An arginine in a loop, flanked by a leucine and a phenylalanine, is the most distinctive residue of this site on a bacterial DUF433 domain-containing protein. It offers a binder a positive charge, a long stem to lie against and a backbone to hydrogen bond with. The binder is an antibody Fv, with its heavy chain (HC) and light chain (LC) each numbered sequentially. All structures and binding outcomes here are computed predictions, not experimental measurements.

Target: MDHSTSKELMRRITHSPGKMAGRPTIRGLRFPVADVLELLASGMSTEHILIQHPLLEREDITAALFYAALVMKGKDY

Starting Fv: VH: EVQLQESGPGLVKPGGSLSLSCAASGFTLSEFLNSWVRQTPERGLEWVAYIKDGEAIEYAPSTVKGRFTVSRDNAKNTLYLQMNSLTSEDTAVYYCAALSLTKPLGFLYWGQGTLVTVSS VL: DIQMTQSPASLSASVGDRVTITCRASENVNYFLAWYQQKPGKSPKLLVYNADDLLEGVPSRFSGSGSGTDFSLTISSLQPEDFATYYCQHLFSSPFTFGSGTKLEIK

Predicted starting complex, target first:
Amino acid sequence: MDHSTSKELMRRITHSPGKMAGRPTIRGLRFPVADVLELLASGMSTEHILIQHPLLEREDITAALFYAALVMKGKDY
Amino acid sequence: EVQLQESGPGLVKPGGSLSLSCAASGFTLSEFLNSWVRQTPERGLEWVAYIKDGEAIEYAPSTVKGRFTVSRDNAKNTLYLQMNSLTSEDTAVYYCAALSLTKPLGFLYWGQGTLVTVSS
Amino acid sequence: DIQMTQSPASLSASVGDRVTITCRASENVNYFLAWYQQKPGKSPKLLVYNADDLLEGVPSRFSGSGSGTDFSLTISSLQPEDFATYYCQHLFSSPFTFGSGTKLEIK
């Protein structure tokens, strides 16, 4: 993934002190990154997620995945 | 300065068709999720359909699926609802509304509403 | 579809009273809940979003609370202009269903 593209995607991941207990969320919404990942894990396609959750944008789903990958890399190393 | 304005009221016989329009000024429709919401005293507010720029179009309850079509003309900044095979249960006040996908997360802008009457 | 159950359906109260209106979702909607006020002959007006965030310009006597399935709107000291119908709506998933409304009338 292009470095400038990954920077743009990561701007979609927010941390709100107090409200979501600092858990990563999508674009300042109270939509946790973990909930996006659970939608994907339930077997929903990106297209179905976007239809079912109109508040999400396609890039939010990509950002959630990329964020999770970054976190897992840091934890492994 | 921000305004949504629906087309004027309509009277149509059962089985007929009607097209509603909703013109926006003071903001750009394509930056919002746009929706049609209808209201009757018996059923209250009912979300009908939405269109979101770029990807998703959804038609809400099964009672309108296949009969209603939402569309948007970005150059005219205007939302449309094509309604076909109308029945008396479609009689309602129809609102167009715009939802911010950021903050505030709610239907912030509403038109004045237009009455659609389906009657013999 | 997620059903929104509002209660009470109607409520009589006096100016200065504190009132609370409730809204229950049939499934978890997280914090994605809005409250609207509608006066006769007018379109709905957004008051609260994200369950507890007050829209700029809405009087501070209005407050929302709750998460998940149980939500409430409280008006701490009713004013004459607050007599209206109030609706909740979830914004979690399609379709974005509304509650049936609570009509707040002057006693």
């Amino acid at each position: 993934m292009d470095h400038s593209t990954s920077k743009e995607l990561m701007r979609r991941i927010t941390h709100s002190p107090g409200k979501m207990a600092g858990r990563p969320t999508i674009r300042g919404l109270r939509f946790p990154v973990a909930d996006v990942l659970e939608l994907l894990a339930s077997g929903m396609s990106t297209e179905h997620i976007l239809i079912q959750h109109p508040l999400l944008e396609r890039e939010d789903i990509t950002a959630a995945l990329f964020y999770a990958a970054l976190v897992m890399k840091g934890k492994d190393y | 300065e921000v305004q949504l304005q629906e087309s004027g009221p309509g009277l149509v016989k059962p089985g007929g068709s009607l097209s509603l329009s909703c013109a926006a000024s003071g903001f750009t429709l394509s930056e919002f999720l746009n929706s049609w919401v209808r209201q009757t005293p018996e059923r209250g507010l009912e979300w009908v359909a939405y269109i979101k720029d770029g990807e998703a179009i959804e038609y809400a309850p099964s009672t309108v699926k296949g009969r209603f079509t939402v569309s948007r003309d970005n150059a005219k900044n205007t939302l449309y609802l094509q309604m076909n095979s109308l029945t008396s249960e479609d009689t309602a006040v129809y609102y167009c509304a715009a939802l911010s996908l950021t903050k505030p997360l709610g239907f912030l802008y509403w038109g004045q509403g237009t009455l659609v009457t389906v009657s013999s | 579809d997620i059903q929104m159950t509002q209660s009470p359906a109607s409520l009589s109260a006096s100016v200065g009273d504190r009132v609370t209106i409730t809204c229950r979702a049939s499934e978890n909607v997280n914090y994605f809940l809005a409250w609207y006020q509608q006066k006769p002959g007018k379109s709905p007006k957004l008051l609260v979003y994200n369950a507890d965030d007050l829209l700029e310009g809405v009087p501070s006597r209005f407050s929302g609370s709750g998460s998940g399935t149980d939500f409430s709107l409280t008006i701490s000291s009713l004013q004459p202009e607050d007599f209206a119908t109030y609706y909740c709506q979830h914004l979690f998933s399609s379709p974005f269903t509304f509650g049936s409304g609570t009509k707040l009338e002057i006693k």

That arginine is target R30. Initially the LC surrounds it, while both chains meet the target's I51 to L56 stretch. Each trial modifies the incumbent, the best design so far, and is compared with it.

Trial 1 is HC L99I, at a CDR-H3 leucine with no steady target contact. Computed binding is essentially unchanged, so the incumbent stays. The isoleucine cannot be placed reliably, but a conservative substitution at a position without contacts plausibly matters little.

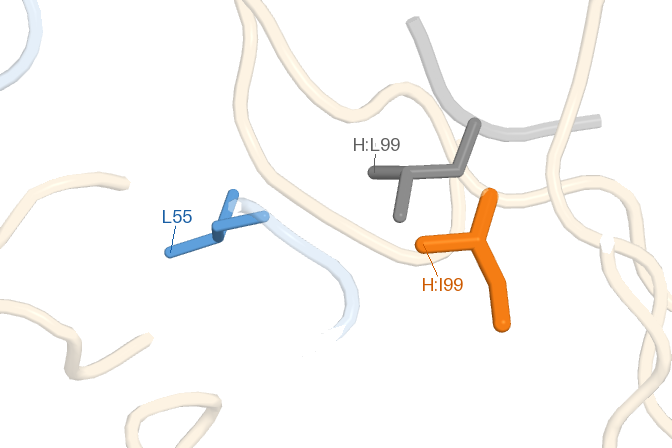
HC L99I near target L55, with the old side chain in gray, the new one in orange and target residues in blue. Only one of the repeated predictions is pictured each time, with dashes for its possible hydrogen bonds; the text follows the consensus of the predictions, so the two can differ.

Trial 2, LC D52Y, replaces a CDR-L2 aspartate that forms a salt bridge with target R30. Computed binding goes down. The variant's pose is uncertain, though giving up a charge pair for a bulky neutral ring is a likely cost.

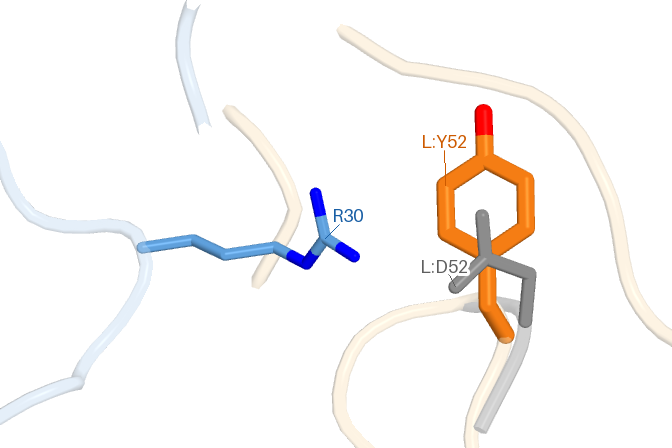
LC D52Y with target R30.

Trial 3 combines LC Y31W and LC F92L. Y31, in CDR-L1, rests against target M20 and R30; F92, in CDR-L3, lies on target H53 and hydrogen bonds to it through the backbone. The pair is expected to hurt. With no dependable pose, neither the larger ring at 31 nor the lost ring at 92 can be singled out.

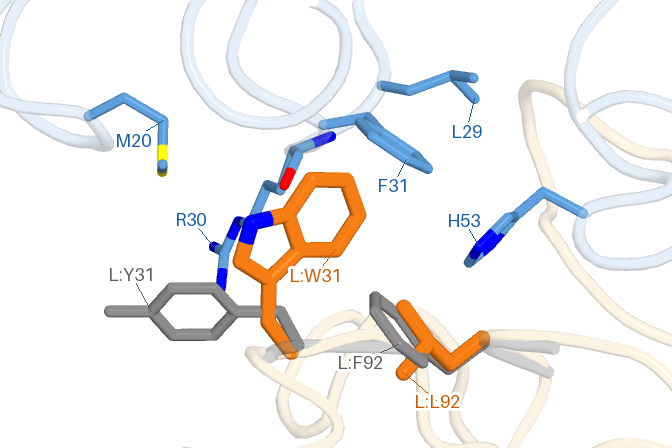
LC Y31W and F92L, laid onto the incumbent's pose, with target M20, L29, R30, F31 and H53.

In trial 4, LC Y31R changes that same tyrosine beside target M20 and R30. The modelled interaction gets weaker. The new contacts are unresolved, but a positive charge next to the target's arginine may be repelled.

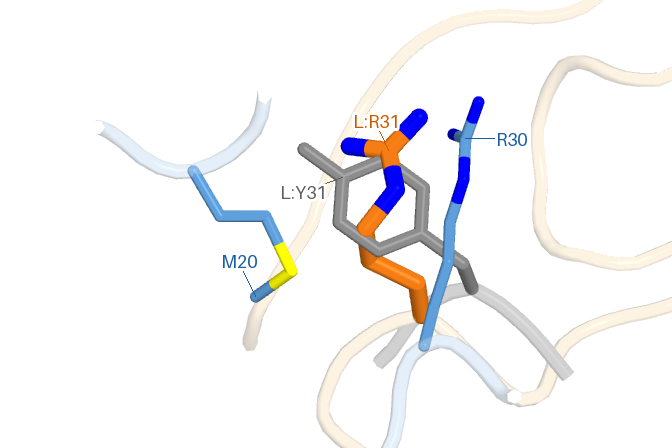
LC Y31R with target M20 and R30.

Trial 5 is HC L101F, where the CDR-H3 leucine touches target L55. This is a predicted loss, without a trustworthy pose. Both side chains are hydrophobic, so the size or flat shape of the ring may be the problem.

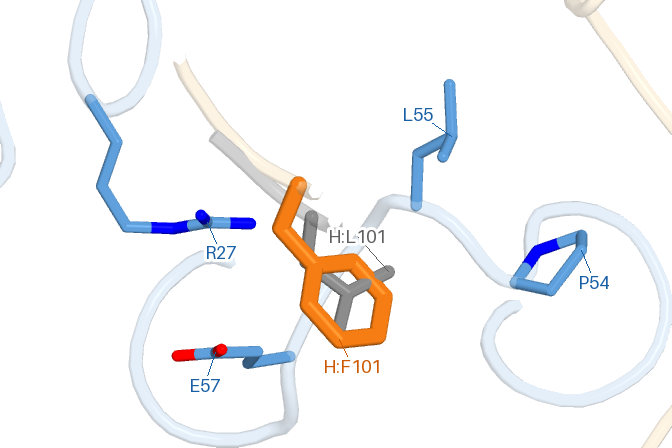
HC L101F with target R27, P54, L55 and E57.

Trial 6 pairs HC K52M with LC Y31E. The CDR-H2 lysine hydrogen bonds to the backbone of target P54 and L56, and the tyrosine contacts target M20 and R30. The variant is inferior by the score, and its geometry is unclear. Methionine cannot donate the lysine's hydrogen bonds, but this trial cannot separate the two substitutions.

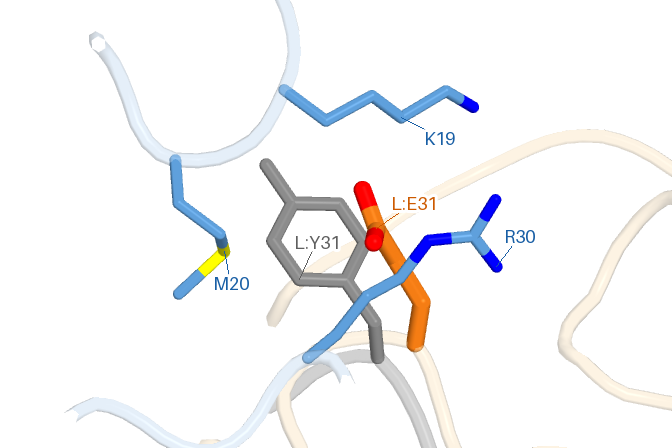
LC Y31E with target K19, M20 and R30.

For trial 7, HC L105Y replaces the CDR-H3 leucine that sits against target L29. Computed binding drops. No reliable pose emerges; perhaps a larger ring with a polar tip fits this leucine-to-leucine contact poorly.

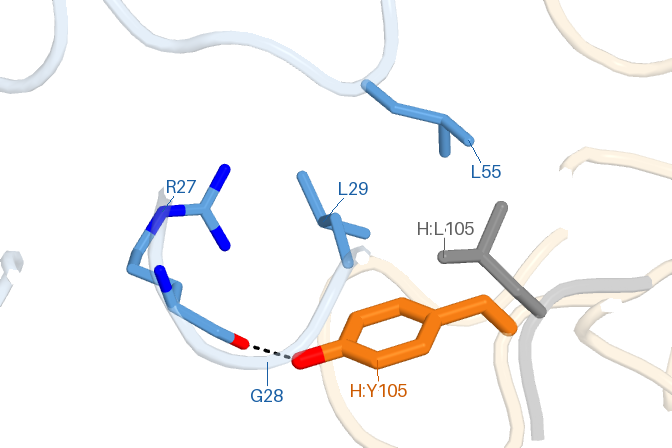
HC L105Y with target R27, G28, L29 and L55.

Trial 8 makes HC K52V alone, at the lysine bonded to the backbone of target P54 and L56. The substitution is expected to hurt. Its pose is unsettled, but valine has neither the reach nor the amino group to serve those backbone carbonyls.

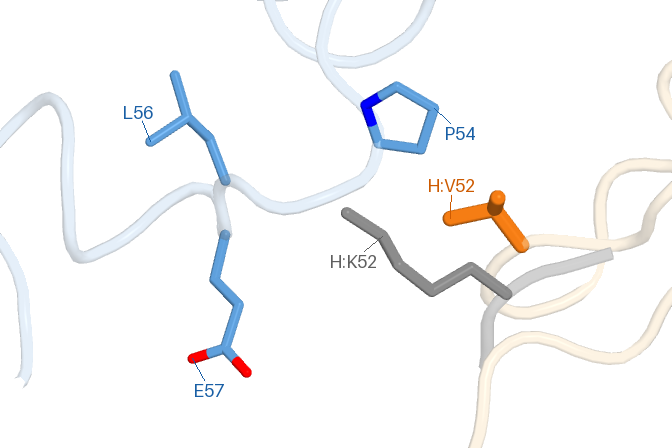
HC K52V, laid onto the incumbent's pose, with target P54, L56 and E57.

Trial 9, LC S94Y, changes a CDR-L3 serine whose backbone hydrogen bonds to that of target Q52. The modelled interaction weakens, and the variant cannot be positioned with confidence. Tyrosine could make the same backbone bond in principle, so its bulk may be crowding a close approach.

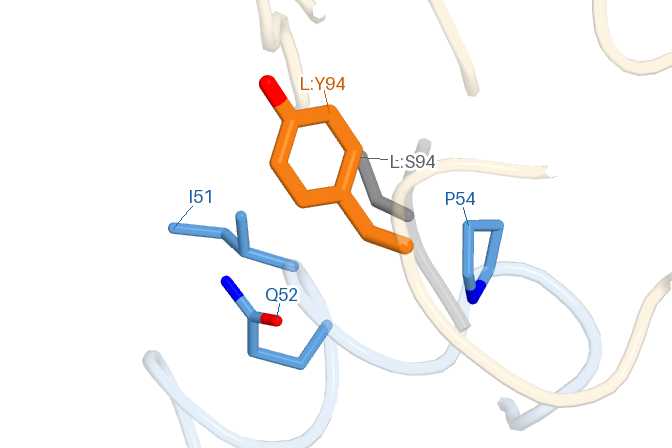
LC S94Y with target I51, Q52 and P54.

Trial 10 combines LC N30R and LC Y31E in CDR-L1. The asparagine hydrogen bonds to target D35 and the backbone of target R30, while the tyrosine leans on target M20 and R30. Computed binding goes up, and this becomes the incumbent.

LC R30 now forms a salt bridge with target D35, and LC E31 both lies against target R30 and pairs with its charge. LC N50 also gains a contact with target R30, and LC S94 with target P54. Matching both target charges probably explains the gain, though neither substitution is isolated. Since Y31E can be part of an improvement, HC K52M looks the likelier culprit in trial 6.

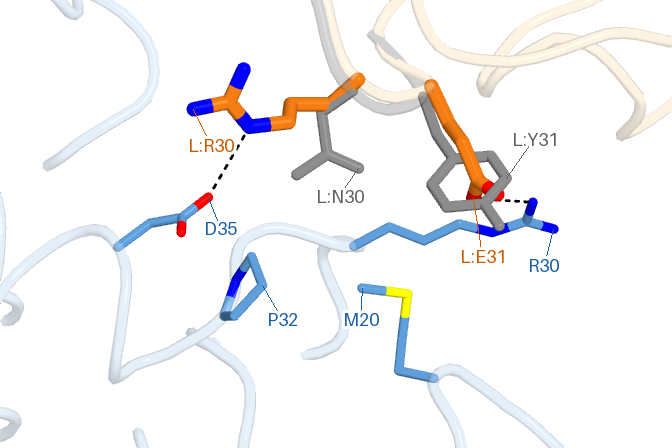
LC N30R and Y31E with target M20, R30, P32 and D35.

Trial 11 applies HC K52L to the new incumbent, whose lysine still bonds to the backbone of target P54 and L56. The result is a large predicted loss, with no clear pose. Methionine, valine and leucine differ in shape but all lack a side-chain donor, which points to the lysine's amino group as what matters.

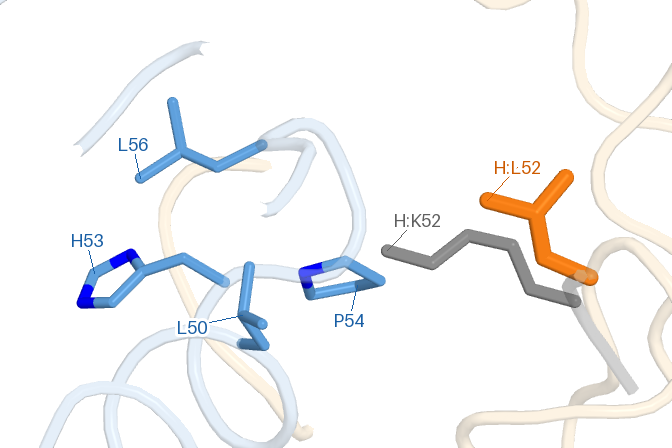
HC K52L with target L50, H53, P54 and L56.

Trial 12 is LC R30Y, replacing the arginine that forms a salt bridge with target D35. Computed binding falls sharply, so the arginine stays. The tyrosine contacts target P32 and D35 and hydrogen bonds to D35. In this setting, that apparently fails to repay the lost charge pair, although the contacts alone do not explain so large a drop.

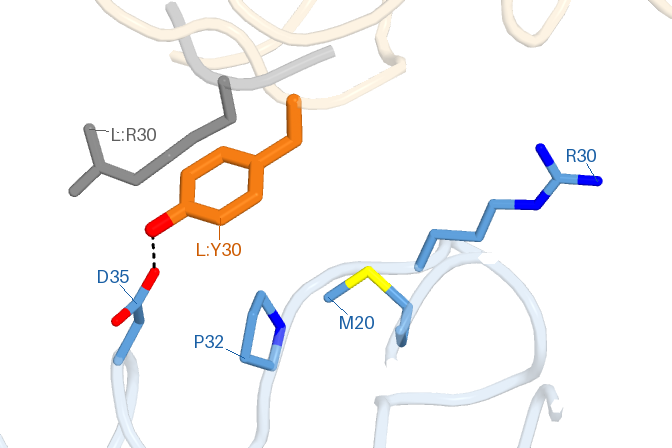
LC R30Y with target M20, R30, P32 and D35.

Trial 13, LC F32N, replaces a CDR-L1 phenylalanine nestled against target R30, F31 and L55. The modelled interaction gets much stronger, and the substitution is carried forward.

The asparagine still touches target R30 and now hydrogen bonds to its backbone, while LC E31 gains contact with target M20. Several contacts disappear: HC L101 with target L55, and both the LC N50 backbone hydrogen bond and the LC D52 salt bridge with target R30. A smaller polar residue may let the loop settle differently while satisfying the target's backbone. A better fit can evidently come with less hydrophobic contact.

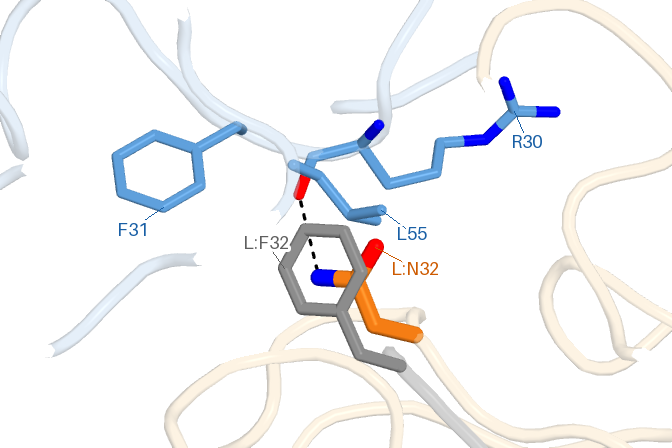
LC F32N with target R30, F31 and L55.

Trial 14 makes LC R30Y with LC N32 in place. Here the binder's arginine lies against target M20 and P32 as well as forming its salt bridge with D35. The variant is superior by the score and becomes the incumbent.

The tyrosine covers target M20, P32 and D35 and hydrogen bonds to D35, while a salt bridge between LC D53 and target R30 is lost. Only LC position 32 distinguishes this variant from trial 12, where the ring did not reach M20. The smaller neighbor may allow the ring to seat properly. A rejected substitution can therefore deserve another look once its surroundings change.

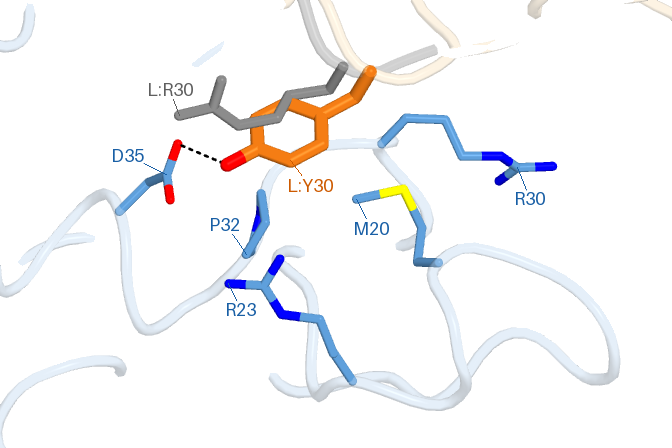
LC R30Y with target M20, R23, R30, P32 and D35.

Trial 15 pairs HC Y50K with LC S94N. The CDR-H2 tyrosine hydrogen bonds to the backbone of target I51 and rests on P54; the serine touches target Q52 and P54 and keeps its backbone bond to Q52. Computed binding is about level, and the incumbent stays. The lysine retains the P54 contact but not the I51 bond, while the asparagine keeps the serine's contacts and adds its own bond to the I51 backbone. The two changes may offset each other.

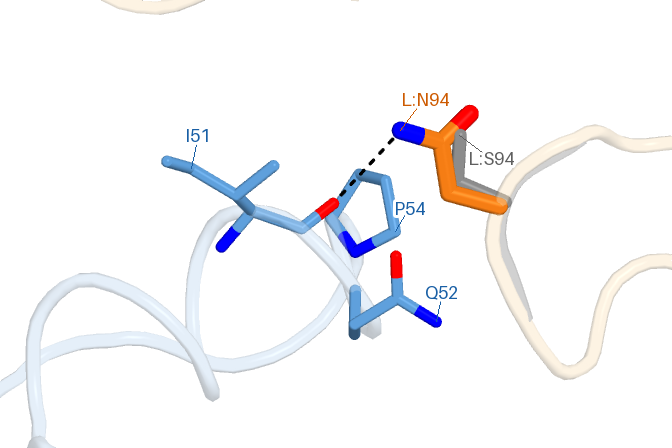
LC S94N with target I51, Q52 and P54.

Trial 16 is LC S94V, at the same serine against target Q52 and P54. There is no appreciable predicted gain or loss, and serine is retained. Valine preserves those contacts and the backbone bond to Q52, suggesting that the hydroxyl is dispensable.

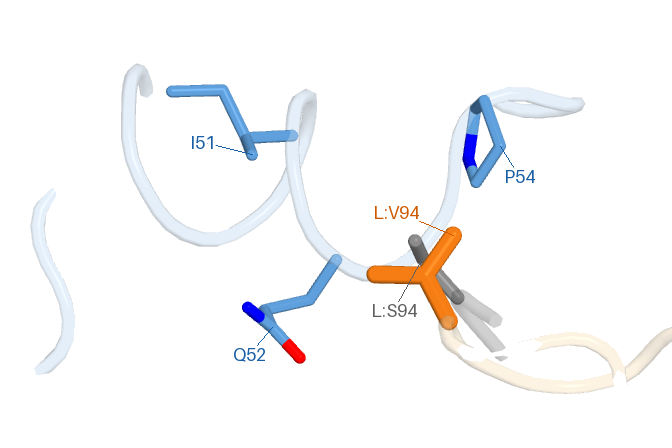
LC S94V with target I51, Q52 and P54.

The best design overall comes from trial 14 and carries LC N30Y, Y31E and F32N, with the HC unchanged. Its predicted binding is far stronger than the starting design's, and its interface is modelled with confidence. In that model, LC D52 forms a salt bridge with target K19.

Final Fv: VH: EVQLQESGPGLVKPGGSLSLSCAASGFTLSEFLNSWVRQTPERGLEWVAYIKDGEAIEYAPSTVKGRFTVSRDNAKNTLYLQMNSLTSEDTAVYYCAALSLTKPLGFLYWGQGTLVTVSS VL: DIQMTQSPASLSASVGDRVTITCRASENVYENLAWYQQKPGKSPKLLVYNADDLLEGVPSRFSGSGSGTDFSLTISSLQPEDFATYYCQHLFSSPFTFGSGTKLEIK

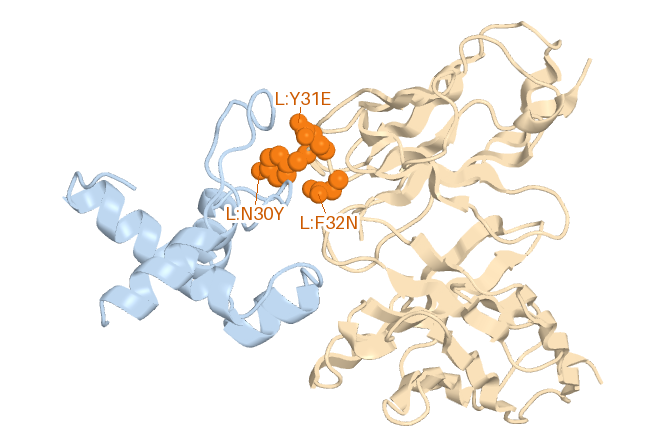
The final complex, with the target in pale blue, the binder in pale orange and side chains that differ from the start as orange spheres.

For this target, the predictions favor a CDR-L1 built around target R30: glutamate at LC 31 to meet its charge, and a small polar asparagine at LC 32 to bond with its backbone. LC 30 should engage target D35, with arginine preferred beside LC F32 and tyrosine, which also covers target M20 and P32, preferred beside LC N32.

Along target I51 to L56, they favor lysine at HC 52 as a donor to the backbone and a compact residue at LC 94. HC Y50, HC E58, LC F92 and LC F96 complete that surface, though none is tested alone. Keep aspartate at LC 52 and leucine at HC 101 and 105. The changes to avoid, by these predictions, are hydrophobic replacements for HC K52, a positive charge at LC 31, and aromatic rings at HC 101, HC 105, LC 52 or LC 94.